Engineer: Three hydrophobic binder side chains meet at one loop valine on this target, an NlpC/P60 domain-containing protein from Peptostreptococcaceae.

The target is: MIIKKTLLAAIFTLGFAGLSMNFSYADEAEIFNNEVETKTTVAKEVAEPVNIEVSELEKLLALNEEQTKIEEKVEKERQAEKVEEEISVSADADKLIVIAKSKLGSPYSFGSLGPSAFDCSGYTSYVFRQMGISLPRTASSQAYGGVKVAKANLKKGDLVFFNTYGGISHVGIYIENGNFIHASSYGSGVVVSNINDSYYAPRYVTAARYL

The starting 74-residue minibinder is: SKLLILRQLQARLKALEARSSEARRYIRRQKRLLTLFIRQVEEREARGEDDEDDEADIRNVIRLVRRGERMAAQ

In silico complex, binder last:
Amino acid sequence: MIIKKTLLAAIFTLGFAGLSMNFSYADEAEIFNNEVETKTTVAKEVAEPVNIEVSELEKLLALNEEQTKIEEKVEKERQAEKVEEEISVSADADKLIVIAKSKLGSPYSFGSLGPSAFDCSGYTSYVFRQMGISLPRTASSQAYGGVKVAKANLKKGDLVFFNTYGGISHVGIYIENGNFIHASSYGSGVVVSNINDSYYAPRYVTAARYL
Amino acid sequence: SKLLILRQLQARLKALEARSSEARRYIRRQKRLLTLFIRQVEEREARGEDDEDDEADIRNVIRLVRRGERMAAQ
């Protein structure tokens, strides 16, 4: 319906431009099956607009105007949906960081998954599980299980990964301004550190998004 | 191709209708993440680049889509 209305409007708008394309499966081949015939057909169609009744023209203009309003409404609704999605994602990230910070000061313990002690990937697994998101157990597996994110595109809640003792061996949760929260074996447990400090900057490997 | 498979997986997610808010949030999140991944693959292919990890990532997407389908069926 809408595609046919657009096609008719295009014909009148130009005094006709010759593209009567129905964007349904009753397609271009039906209208322009032969270029020679298409050329002749277009010439005849241009001649016909001179004899169009005023009421038919008014109907076609009204259909075109209605289609324009529909397209504007659809675009406005698409933009509103996009904004709502961005707000929802931001709220989820804030909730995740609240959960992450609730464990500040918890001790580091190799192999631990919480709720009172953690290793680096056990900590991230615990925090994300509270959001209903299951992460793989190891830092390396977590790096490959999400969507890879460039350092310049880090957002709150992204996982950041480091090479501290061979390969991808450490993980934390990005907050903002280079700050990340993690269970550190040398930082007395769950602490905030910065990806740009002298220790972590040269050890940065990659980031992954699960949120 | 990789993009063909990924676009088919995207269409499967888009077709899901879930009744619980939990399932709807999960599916919405997976749609968003898959859109991001598809864009990254498109950009790499435009540069003539290939990423060895993409096959493993596609298998992970398949698992996540199937989970979404199970949640929507409840």

Analyst: That is the target's Val147, touched by Leu33, Leu36 and Phe37 of the binder's second helix. All structures and outcomes here are computed predictions, untested by experiment.

Engineer: Does mutating the binder's Arg29 to Trp gain or lose affinity?

Analyst: It loses a great deal of predicted affinity. Arg29, on the second helix, rests against the target's Ile133 and Leu211. With tryptophan, the binder has no reliable placement, perhaps because the rigid ring fits poorly.

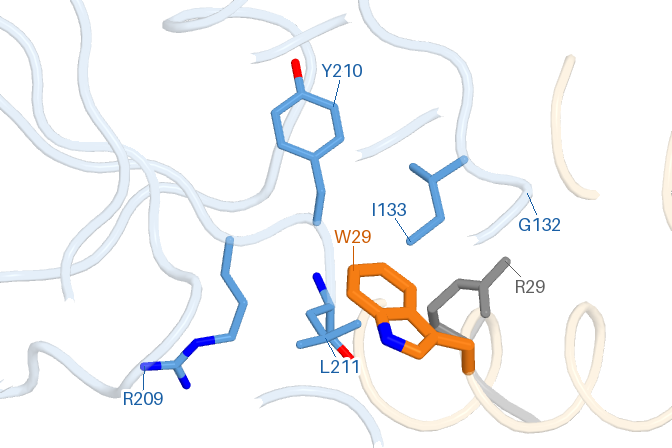
Arg29 (gray) to Trp (orange), overlaid on the earlier pose, with target Ile133, Tyr210 and Leu211 in blue. Throughout, dashed lines are the polar contacts of just the one model drawn; a bond that most other predictions lack is treated as absent in the text.

Engineer: Which way does binding move with Arg29 to Lys?

Analyst: Sharply downward in the prediction, with no dependable pose. Lysine keeps the charge, so charge alone seems insufficient beside the target's Ile133 and Leu211.

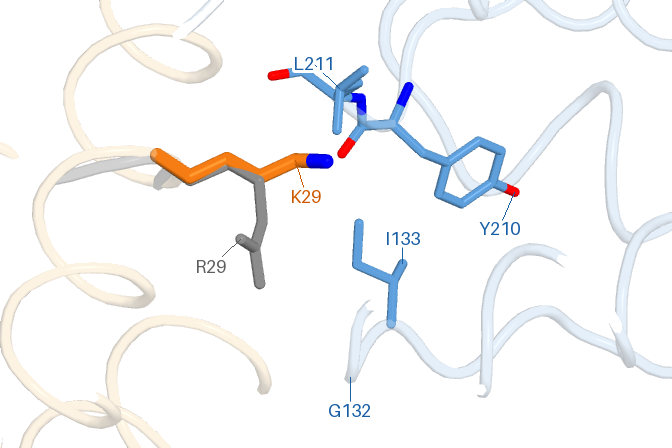
Arg29 to Lys, overlaid on the earlier pose near target Ile133 and Leu211.

Engineer: Would Leu36 to Asn make the binder worse or better?

Analyst: Far worse, as modelled. Leucine covers part of the target's Val147, whereas the asparagine variant finds no convincing position. A polar amide probably suits that greasy surface badly.

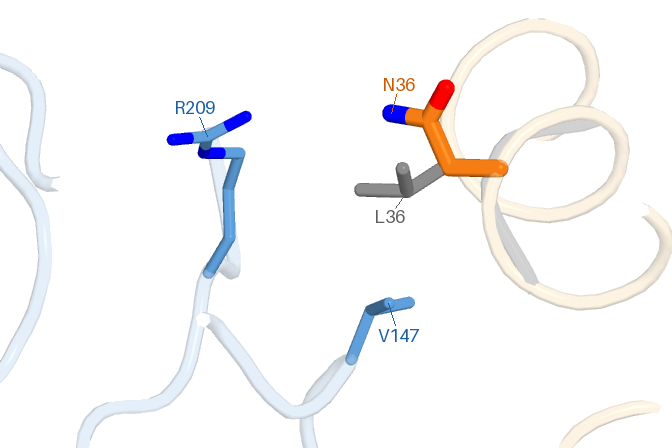
Leu36 to Asn, overlaid on the earlier pose near target Val147 and Arg209.

Engineer: Does Leu36 to Met weaken binding?

Analyst: No, predicted binding looks unaffected. Methionine keeps the contact with the target's Val147 and also reaches Arg209, suggesting that another hydrophobic chain can serve. With no gain, leucine stays.

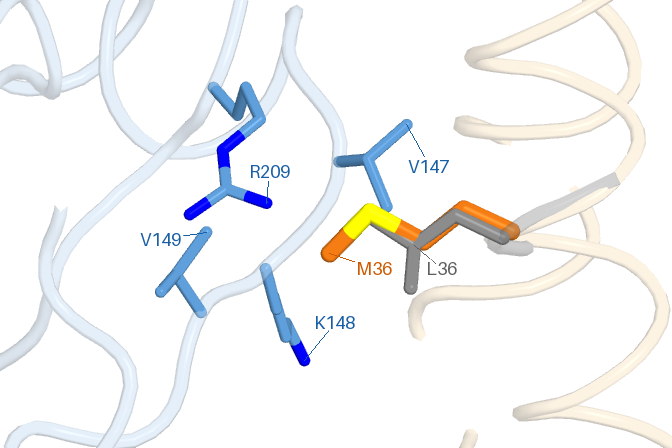
Leu36 to Met beside target Val147 and Arg209.

Engineer: Would the Asp57 to Gln variant bind less well than the starting design?

Analyst: No, it is predicted to bind far better and becomes the best design so far. On the third helix, aspartate grazes the target's Tyr144, while glutamine brushes the stretch from Tyr144 to Val147. Such light contacts hardly explain the gain, though removing a negative charge near backbone carbonyls may help.

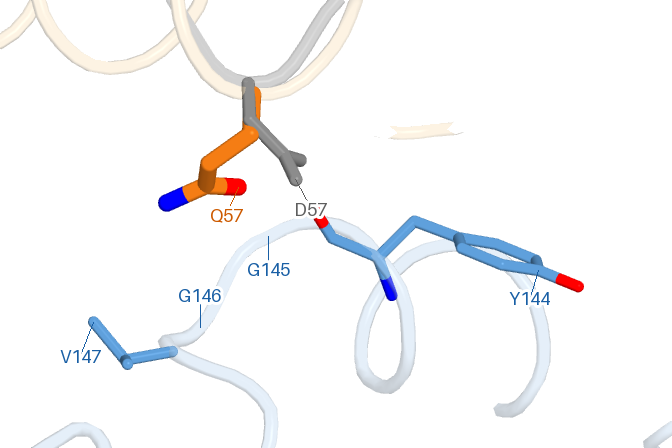
Asp57 to Gln beside target Tyr144, Gly145, Gly146 and Val147.

Engineer: Does Arg67 to Asn gain or lose affinity against that design?

Analyst: Neither; computed affinity is conserved. This third-helix arginine only skims the target's Ser134, and asparagine makes no lasting contact, so little seems at stake.

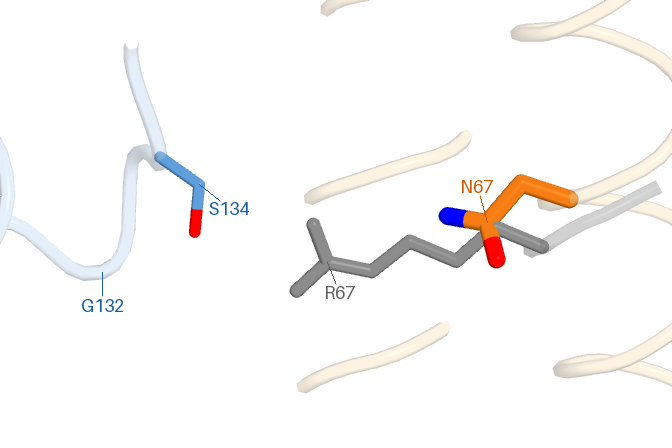
Arg67 to Asn near target Gly132 and Ser134.

Engineer: Where does binding go with Arg67 to Gln?

Analyst: It stays about flat in the prediction. The longer amide also gives up the faint contact with the target's Ser134. Arg67 remains.

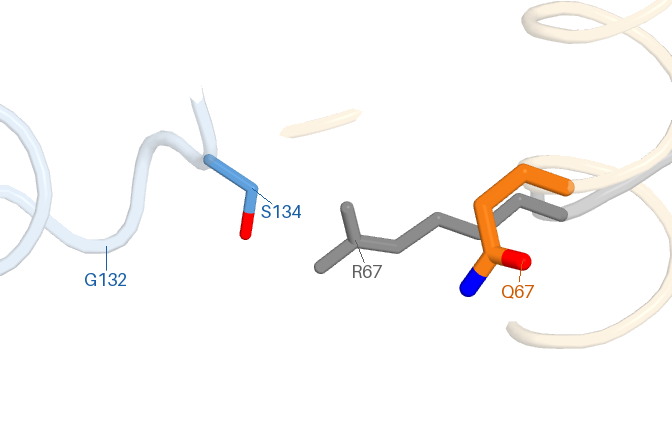
Arg67 to Gln near target Gly132 and Ser134.

Engineer: Would Leu33 to Arg make binding worse or better?

Analyst: Much worse, by prediction. Leucine nestles among the target's Val147, Arg209 and Tyr210, and the variant has no trustworthy pose. Arginine may be too long, and it brings a like charge toward Arg209.

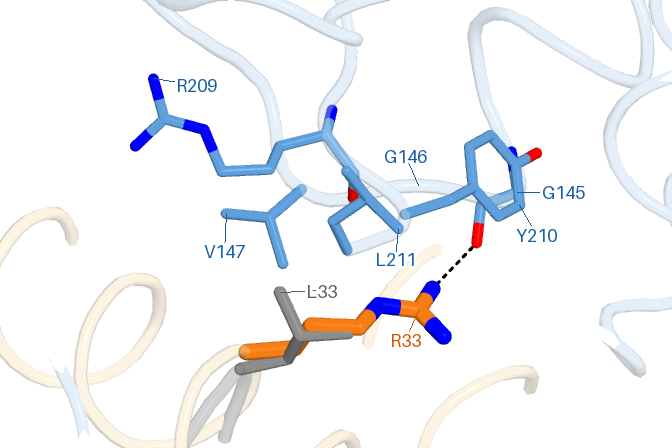
Leu33 to Arg among target Val147, Arg209 and Tyr210.

Engineer: Does Asp53 to Pro weaken binding?

Analyst: Yes, it is predicted to. Asp53, on the third helix, loses its salt bridge to the target's Lys148, and so does Asp51 in the binder's adjoining loop. Proline removes one charge and may shift the backbone carrying the other.

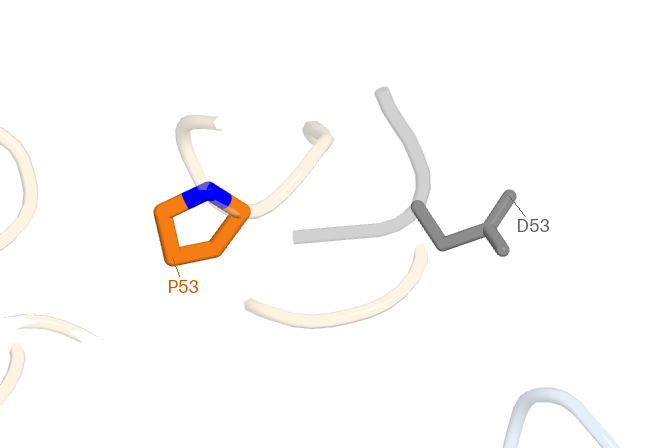
Asp53 to Pro, with the old binder overlaid on the new pose and no target residue close enough to draw.

Engineer: Would the Arg19 to Ser variant bind less well than the best design so far?

Analyst: No, it is expected to bind about as well. Neither residue at this loop position keeps contact with the target, and arginine is retained.

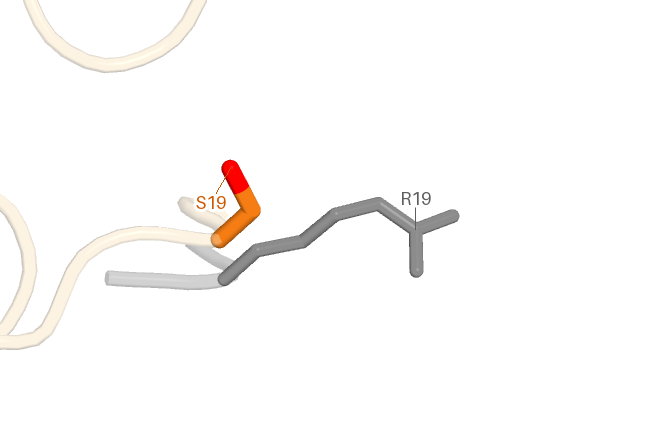
Arg19 to Ser, with no target residue close enough to draw.

Engineer: Is affinity gained or lost with Leu64 to Tyr?

Analyst: Predicted affinity is gained, and the mutation carries forward. On the third helix, leucine has no steady partner, but tyrosine hydrogen bonds to the backbone of the target's Gly145. The binder's Asn60 moves its backbone bond from Gly145 to Tyr144, and Arg29 gains one to the target's Tyr210. Tyrosine's reach and hydroxyl plausibly enable this network.

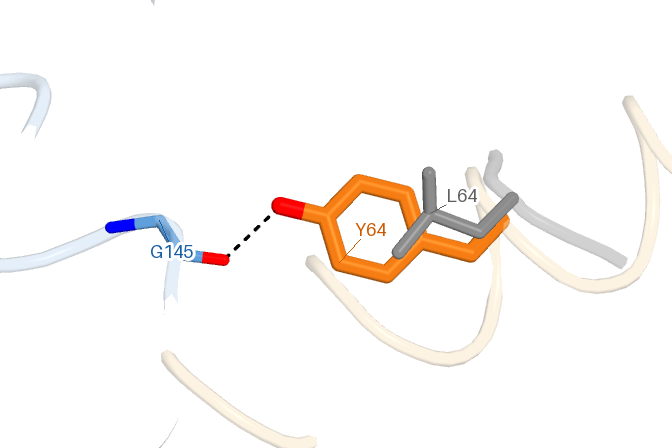
Leu64 to Tyr beside target Gly145.

Engineer: Which direction does binding take with Phe37 to Trp?

Analyst: Steeply downward, as computed. Both rings lie against the target's Val147. The binder's Asp53 now touches the target's Tyr144, while Arg29 loses its bond to Tyr210. The larger ring may nudge the binder out of place.

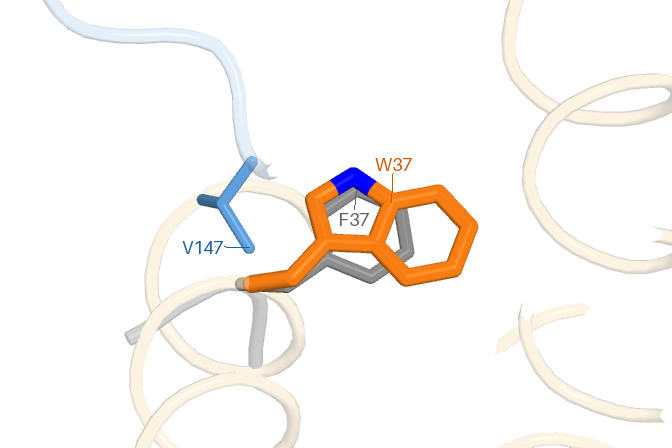
Phe37 to Trp beside target Val147.

Engineer: Would the binder be worse or better with Arg29 to Val?

Analyst: Far worse, in the prediction. Valine still touches the target's Leu211 but loses Ile133 and the Tyr210 backbone bond. The binder's Arg32 loses its bond to the Leu211 backbone, Arg28 moves from the target's Glu85 to Ser88 and Asp92, and Arg25 nears the target's like-charged Lys95. All three replacements suggest that arginine's reach and guanidinium group matter together.

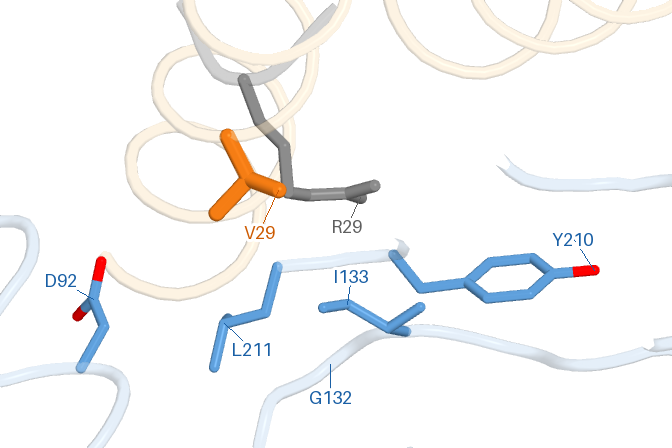
Arg29 to Val near target Asp92, Ile133, Tyr210 and Leu211.

Engineer: Does Phe37 to Gln weaken binding?

Analyst: Yes, modelled binding weakens. Glutamine only grazes the target's Val147, probably giving up the ring's hydrophobic packing.

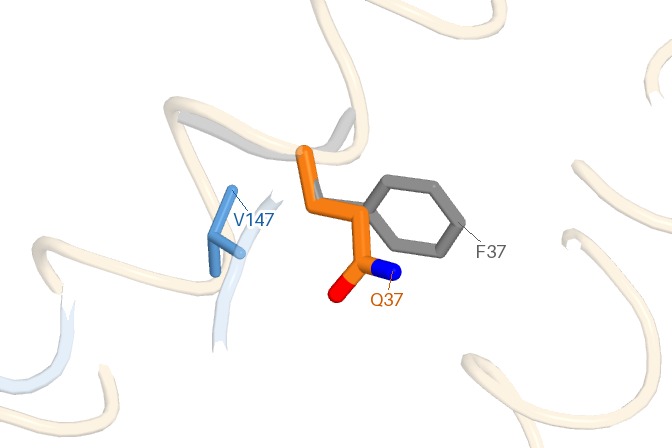
Phe37 to Gln beside target Val147.

Engineer: Would Leu33 to Tyr leave the design binding less well?

Analyst: Yes, far less well by prediction. Leucine's fit among the target's Val147, Arg209 and Tyr210 gives way to an uncertain pose. Tyrosine, like arginine, is larger and more polar, and either property could be responsible.

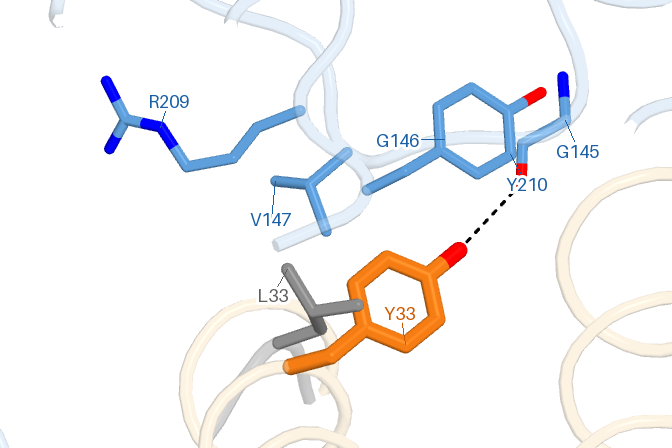
Leu33 to Tyr among target Val147, Arg209 and Tyr210.

Engineer: Does Gln40 to Trp gain or lose affinity?

Analyst: Computed affinity falls heavily. Gln40, on the second helix, hydrogen bonds to the backbone of the target's Lys148, and the variant cannot be placed with confidence. A bulky indole probably cannot stand in for that amide.

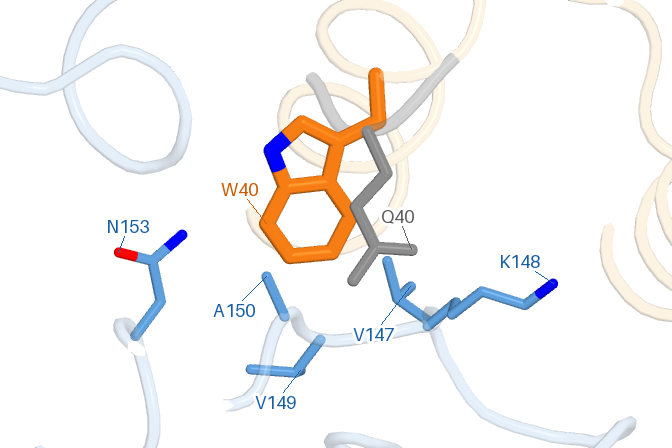
Gln40 to Trp, overlaid on the earlier pose near target Val147, Lys148 and Val149.

Engineer: Which way does Phe37 to Met move binding?

Analyst: Downward, as modelled. Methionine still meets the target's Val147, and the binder's Asp53 and Tyr64 add packing against the target's Tyr144 and Gly145, respectively. These contacts do not explain the loss, though phenylalanine's shape may simply fit better.

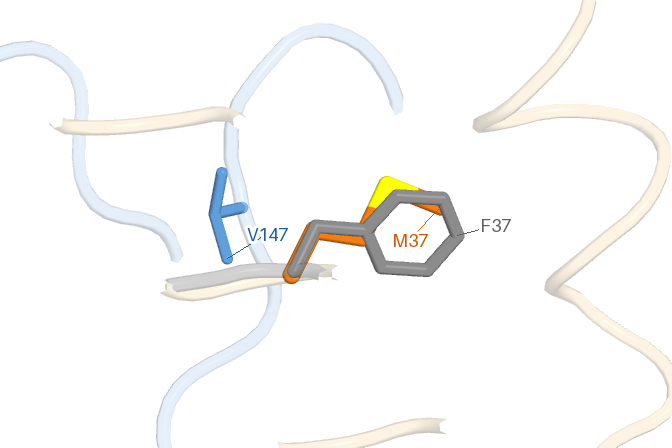
Phe37 to Met beside target Val147.

Engineer: Would a trial combining Val61 to Phe and Ile62 to Gln make binding worse or better?

Analyst: Better, the prediction says, and both are kept. Neither original third-helix residue holds contact with the target. Phe61 now reaches the target's Val147, while Gln62 stays clear. The added packing is a plausible cause, but neither mutation is tested alone.

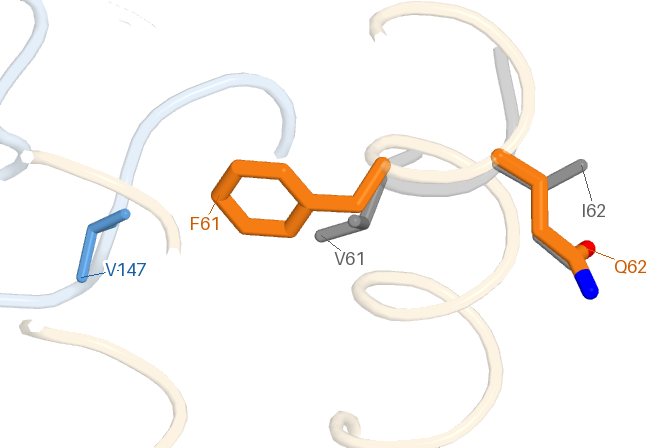
Val61 to Phe and Ile62 to Gln, with target Val147.

Engineer: Which design is best overall?

Analyst: The one carrying Gln57, Phe61, Gln62 and Tyr64. It is predicted to bind far better than the start, with a confidently modelled interface.

Its sequence is: SKLLILRQLQARLKALEARSSEARRYIRRQKRLLTLFIRQVEEREARGEDDEDDEAQIRNFQRYVRRGERMAAQ

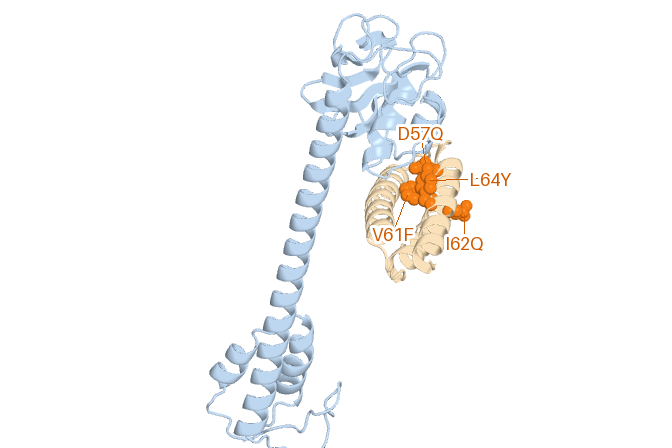
The whole final complex, with the target pale blue, the binder pale orange and the changed side chains as orange spheres.

Engineer: What does this target want from a binder?

Analyst: The predictions favor a hydrophobic cluster around the target's Val147: leucine at binder position 33, leucine or methionine at 36, and phenylalanine at 37 and probably 61.

Around it, they favor polar groups that reach the target's backbone. From binder to target, Arg29 bonds to Tyr210, Arg32 to Leu211, Gln40 to Lys148, Gln57 to Gly146, Asn60 to Tyr144 and Tyr64 to Gly145. Salt bridges join Arg28 and Arg32 to the target's Glu85, and Asp51 and Asp53 to its Lys148.

They disfavor replacing Arg29, even with lysine, along with extra bulk at 33, 37 or 40, amides at 36 or 37, methionine at 37 and proline at 53. The mutations tried at 19 and 67 make little predicted difference.